# A nanobody against Arabidopsis PMI1

The target is PLASTID MOVEMENT IMPAIRED 1 (PMI1) from Arabidopsis thaliana.

Target sequence: LVRIGMQKLSCLLSVEVVAAQNLPASMNGLRLGVCVRKKETKDGAVQTMPCRVSQGSADFEETLFIKCHVYYSPANGKGSPAKFEARPFLFYLFAVDAKELEFGRHVVDLSELIQESVEKMNYEGARVRQWDMNWGLSGKAKGGELALKLGFQI

Starting nanobody, numbered sequentially along the chain: EVQLVESGGGLVQPGGSLRLSCAASGFTFSSEYWIGWVRRAPGKGEELVARISGSGDSTSYADSVKGRFTISADISKNTAYLQMNSLRVEDTAVYYCARDSEGLYDFDYWGQGTLVTVSS

Predicted structure:
């Protein structure tokens, strides 16, 4: 096995795509989508239904769920904490009818979200399983923002 | 020939549950094809409710149904399901099963629809 000594954690990544907002007037009428894929492979890309920009907003209101695995080395009795292998996901807004336009790319490493959730539980007794993201857009969409809520289940 | 056959619609009270089925023939569920449920309420346009990849690894839901509806697939039976819980009057619609080529929202084949009525 490529991951000798590691354990496999089955996860369900949730991506609630709320809206792209505060978009320049020049973008009104464009059909936008949000794509999520594993950064390490091009397989398994998932995208939202296209939403047309109206009055500077594309209101997706759609949640994507993606099965994935995260490998980790368990904590041991010598004080070594659990270590999670990187699991980066790539996120980007795209225009369905003008794919040459780029609005910025964002990477979220699921292993870091899991690590943060574990740490919050250990130090605060609280479980954090949702992250509200408000990402600034670039290119033709500069000044706009993409609103998402990320989560995971085990 | 590709066919999609829906079943499971009916009359139900608010708060109730229904399970819709979509039996597919003429193609095999795979990562190339997604199955979606689209609904049409009286006087309204189409709303995509839920999608599942043919492999079953990825799903999406409209936020209006997230947490209440669950899409699933049984690859061995070439059938997709929509479990609808905590039904509301606004869920009243004709529900269509449709095939989405490559998950790109390109619905090329549709079933005939099954009516779901949520009424007290």
């Amino acid at each position: 096995l490529v991951r000798i000594g590691m354990q496999k954690l089955s996860c369900l990544l949730s991506v609630e795509v709320v809206a792209a907002q505060n978009l320049p007037a020049s973008m009104n009428g464009l059909r936008l989508g949000v794509c999520v894929r594993k950064k390490e492979t091009k397989d398994g890309a998932v995208q939202t239904m296209p939403c047309r920009v109206s009055q500077g907003s594309a209101d997706f209101e759609e949640t994507l769920f993606i099965k994935c695995h995260v490998y980790y080395s368990p904590a041991n009795g010598k004080g070594s904490p659990a270590k999670f292998e990187a699991r980066p996901f790539l996120f980007y807004l795209f225009a369905v009818d003008a794919k040459e336009l780029e609005f910025g790319r964002h990477v979220v490493d699921l292993s870091e979200l899991i690590q943060e959730s574990v740490e919050k539980m250990n130090y605060e007794g609280a479980r954090v399983r949702q992250w509200d993201m408000n990402w600034g857009l670039s290119g033709k969409a500069k000044g706009g923002e993409l609103a998402l809520k990320l989560g995971f289940q085990i | 020939e590709v066919q999609l056959v829906e079943s499971g619609g009916g009359l139900v009270q608010p708060g109730g549950s229904l399970r819709l089925s979509c039996a597919a023939s003429g193609f095999t569920f795979s990562s190339e094809y997604w199955i979606g449920w689209v609904r049409r309420a009286p006087g309204k346009g189409e709303e995509l409710v839920a999608r599942i990849s043919g492999s079953g690894d990825s799903t999406s839901y409209a936020d209006s149904v997230k947490g209440r509806f669950t899409i699933s697939a049984d690859i061995s039976k070439n059938t997709a399901y929509l479990q609808m819980n905590s039904l509301r009057v606004e869920d009243t619609a004709v529900y269509y099963c449709a095939r989405d080529s490559e998950g790109l929202y390109d619905f090329d084949y549709w079933g005939q629809g099954t009516l779901v009525t949520v009424s007290s």

Every structure and every effect on binding here is a computational prediction, not a measurement.

## CDR2 and the CDR3 loop

Trial 1 makes R51T, D57E and Y105M in the nanobody. R51 hydrogen-bonds to the backbone of target Q47, and D57 pairs backbone to backbone with target K67. Y105 lies along target Q47 to P50 and hydrogen-bonds to target E62. The mutant should bind far less avidly than the starting design. It has no reliable pose, so the loss cannot be traced to one mutation.

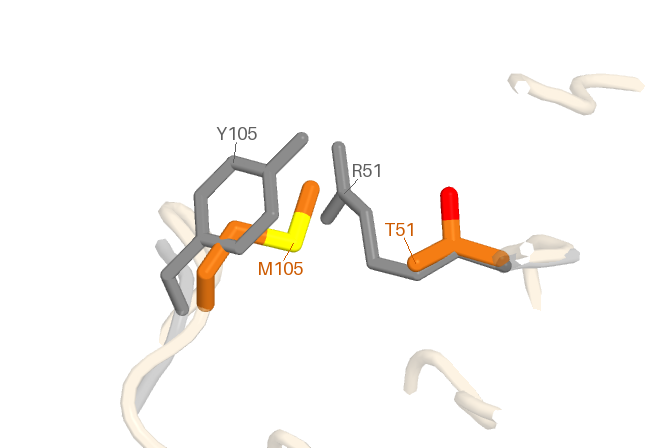
Y105M and R51T, with old side chains gray and new ones orange; target residues, blue in close-ups, are too distant to appear here. These views use one predicted model apiece and draw its polar contacts as dashes; the text counts only contacts that most of the models share.

Trial 2 changes two of those positions with R51N and Y105V, and adds T59L, where the backbone pairs with target F65. The predicted interaction is greatly weakened, again without a dependable pose. Both trials remove R51 and Y105, suggesting that at least one matters.

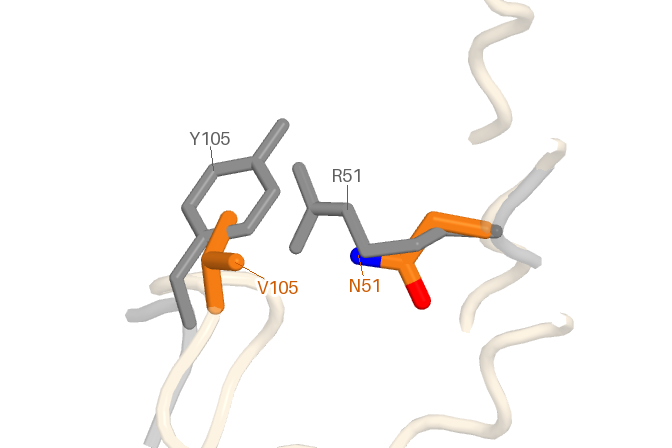
Y105V and R51N, with the old binder laid onto the new pose.

Trial 3 rewrites CDR3 with E102G, G103Y, L104E and D106G. G103 and L104 graze target Q47, while the two acids make no steady contact. With these changes the nanobody is predicted to bind far more tightly, making this the best design so far. Of the new residues, only G102 even brushes the target, at Q47. Elsewhere, R51 gains a salt bridge to target E62, and R51 and F107 settle against target M49 as Y105 lets go of target T48 and M49. The benefit looks indirect, perhaps from a reshaped, less acidic loop.

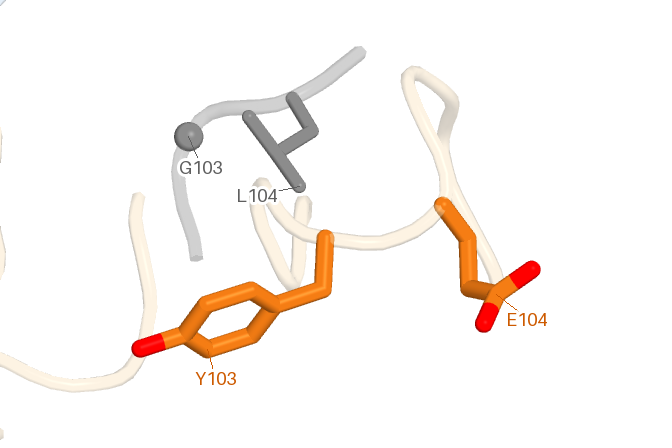
L104E and G103Y, with the old binder laid onto the new pose.

Trial 4 makes Y105L and G106S. Here Y105 only skims target V96, and G106 has no steady partner. This mutant should bind about as well as the best design so far, and is not kept. L105 rests against target Q47, P50 and F94, but binder S60 loses its packing with target E62 and L64, so gain and loss may cancel.

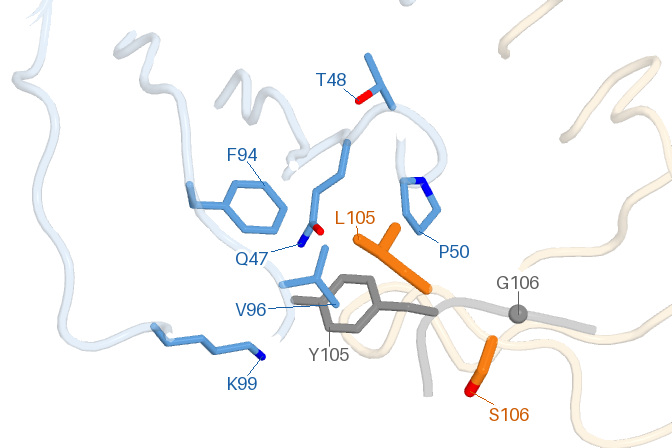
Y105L and G106S, with target Q47, P50, F94 and V96.

Trial 5 combines R51Y, S58V and F107N. R51 engages target Q47, M49 and E62, F107 also leans on that methionine, and S58 grazes target V46, F65 and I66. The modelled interaction is much weaker, with no trustworthy pose. Losing the salt bridge and the phenyl ring beside the methionine is a plausible cause.

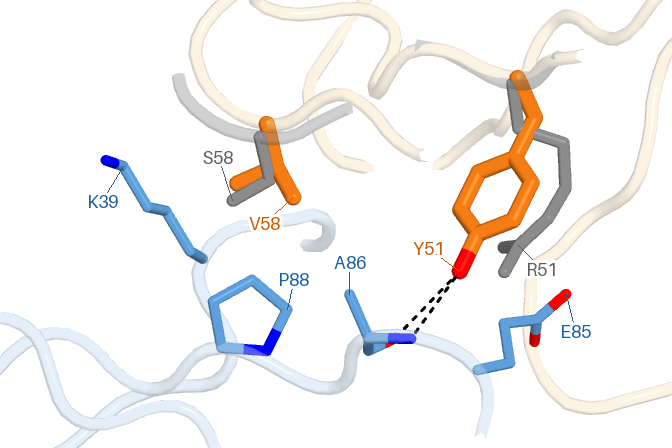
R51Y and S58V, overlaid in the new pose near target K39, E85, A86 and P88.

Trial 6 makes S101T, Y105L and G106D, at positions whose only contact is Y105's light touch on target V96. The nanobody is expected to bind far more loosely, and cannot be placed with confidence. Y105L is tolerated in trial 4, which points toward S101T, G106D or the combination, though the contacts offer no explanation.

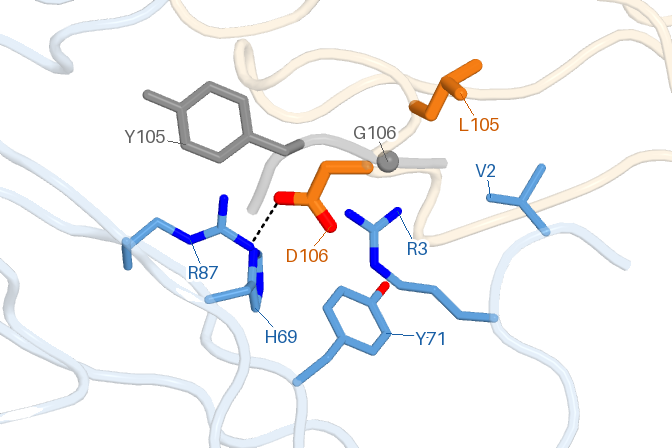
G106D and Y105L, overlaid in the new pose near target R3, H69, Y71 and R87.

Trial 7 pairs D57V, at the backbone link to target K67, with Y105F beside target V96. The mutant should bind far less avidly than the best design so far. No convincing pose emerges. Valine might distort the CDR2 turn, or the tyrosine hydroxyl might matter, but the two effects are not separated.

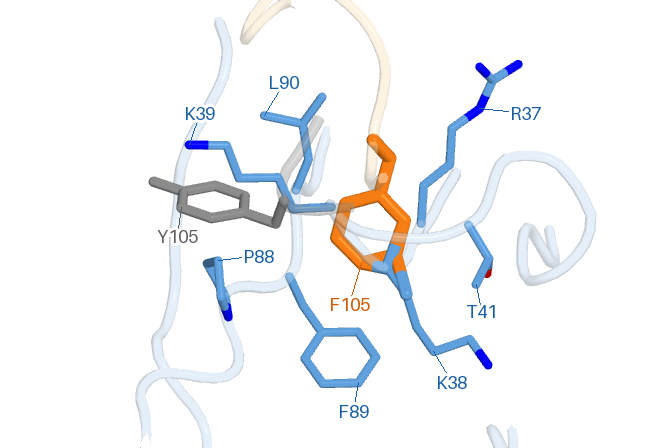
Y105F, overlaid in the new pose near target R37, K38, K39 and F89.

## Along the target's E61 to K67 strand

Trial 8 introduces S58Y, D63N, G102P and G106S. S58 barely reaches target V46, F65 and I66. Framework D63 hydrogen-bonds to target E61 and T63 but sits near the like charge of target E16. G102 brushes target Q47, and G106 has no steady contact. The predicted interaction is strengthened, and all four mutations are carried forward.

Y58 now covers target G44, V46 and I66. N63 keeps the backbone bonds and hydrogen-bonds to target E16, while Y105 packs against target P50. P102 and S106 add no contacts themselves. More buried surface and relief of charge repulsion probably help, although neither is tested alone.

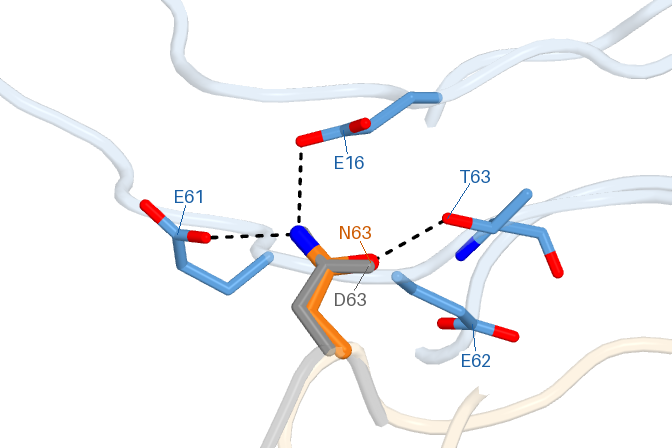
D63N, with target E16, E61, E62 and T63.

Trial 9 makes R51F alone, replacing the arginine that meets target Q47, M49 and E62. The nanobody is predicted to bind far more loosely and has no reliable pose. Phenylalanine offers bulk but neither the hydrogen bond nor the salt bridge, so arginine's long, charged reach seems to be what counts. Threonine, asparagine and tyrosine, tried earlier, lack it too.

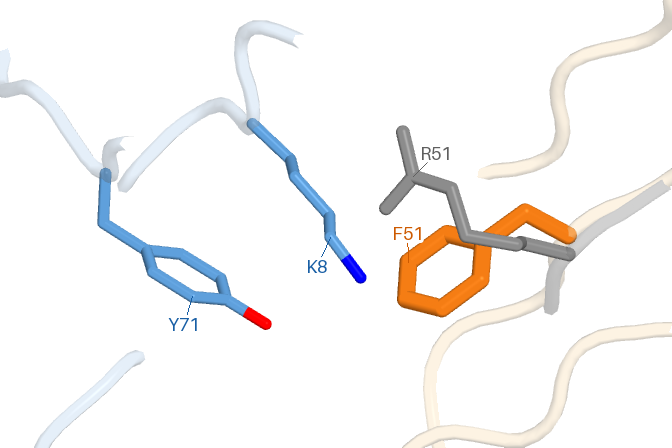
R51F, overlaid in the new pose near target K8 and Y71.

## CDR1, CDR3 and the edges of the interface

Trial 10 makes D100E, Y103E and E104L, at three positions without steady target contacts. The mutant should bind far less avidly than the best design so far. Its placement is uncertain and the contacts do not explain the loss, though a change in CDR3 shape or charge could.

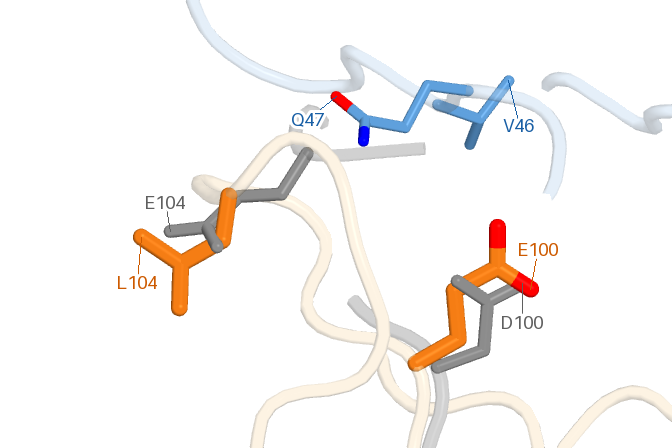
D100E and E104L, overlaid in the new pose near target V46 and Q47.

Trial 11 makes F29I and E32G in CDR1, where neither residue steadily touches the target. The computed interaction is weakened. The replacements make no steady contact either, so the cause may lie in the loop's own packing or flexibility.

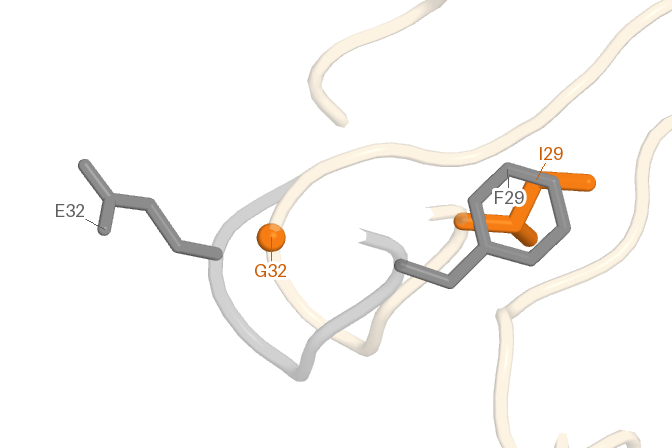
F29I and E32G, with no target residue near enough to draw.

Trial 12 replaces two acids that lack steady target partners, through E32R and D100Y. The nanobody is expected to bind more tightly, and this becomes the best design so far. Y100 joins R51 and F107 around target M49, while R32 finds no steady partner. Aromatic rings pack well against methionine, a likely reason for the gain, but the shift in charge could also contribute.

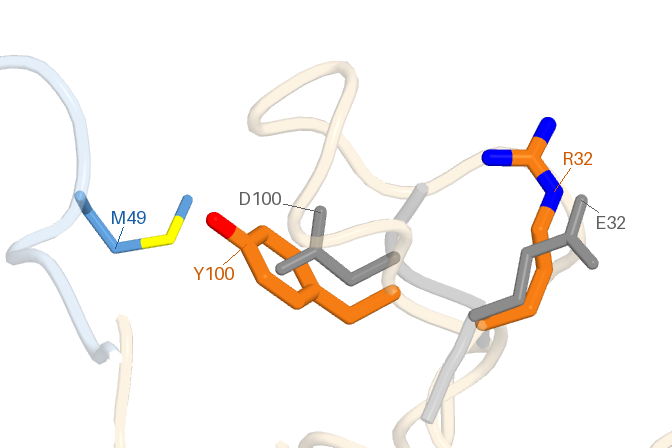
D100Y and E32R, with target M49.

Trial 13 makes Y100D, Y103E and E104L. Of the old residues, only Y100 holds the target, at M49. This mutant should bind less avidly than the best design so far. D100 merely grazes the methionine, and the other two make no steady contact. That fits a useful role for the ring, though the changes at 103 and 104 also appear in trial 10 and may share the blame.

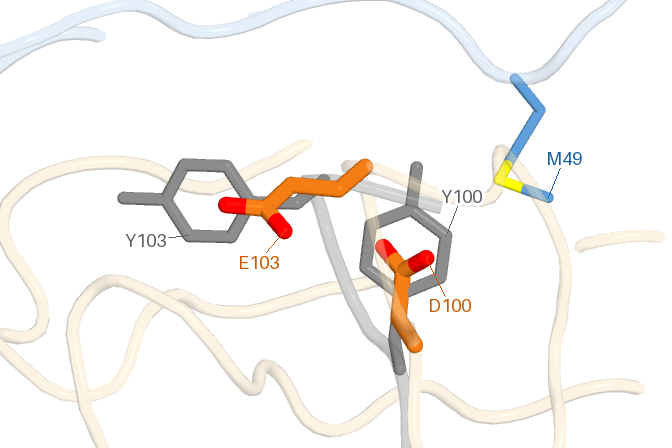
Y100D and Y103E, with target M49.

Trial 14 combines R32E, T59I and Y100D. R32 has no steady partner, T59 pairs with the backbone of target F65, and Y100 rests on target M49. The predicted interaction is weakened. I59 keeps the backbone bond, whereas D100 loses the methionine, so undoing trial 12 is the simplest explanation.

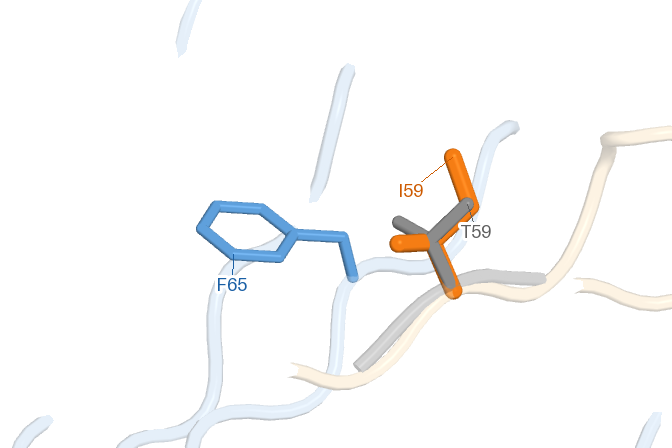
T59I, with target F65.

## What PMI1 wants from a binder

The best design overall comes from trial 12. It carries E32R, S58Y, D63N, D100Y, E102P, G103Y, L104E and D106S, and is predicted to bind far better than the start, with a confidently modelled interface.

Final sequence: EVQLVESGGGLVQPGGSLRLSCAASGFTFSSRYWIGWVRRAPGKGEELVARISGSGDYTSYANSVKGRFTISADISKNTAYLQMNSLRVEDTAVYYCARYSPYEYSFDYWGQGTLVTVSS

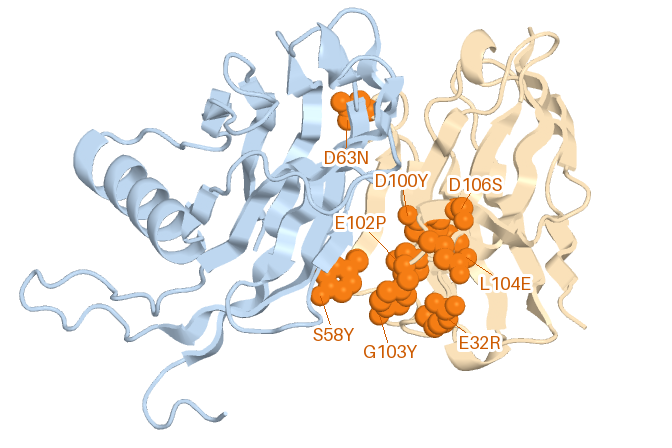
The final complex, with the target pale blue, the binder pale orange and side chains that differ from the start as orange spheres.

The predictions favor a binder that pairs its backbone with the target's E61 to K67 strand, through binder positions 57, 59, 61 and 63. The clearest side-chain preference is arginine at 51, which reaches target E62 and the backbone of target Q47. Beside target E16, the favored design has a neutral hydrogen-bonding residue at 63 and a salt bridge from binder K66.

Aromatic side chains supply much of the remaining packing, although none is tested alone. Y100 and F107 meet target M49, W34 and Y58 cover target V46, and Y105 lies on target Q47, P50, F94 and V96.

The predictions argue against replacing R51 and, more tentatively, against acids at binder positions 63 and 100. They also discourage treating loop residues without target contacts as free to change, since mutations there can shift predicted binding a long way.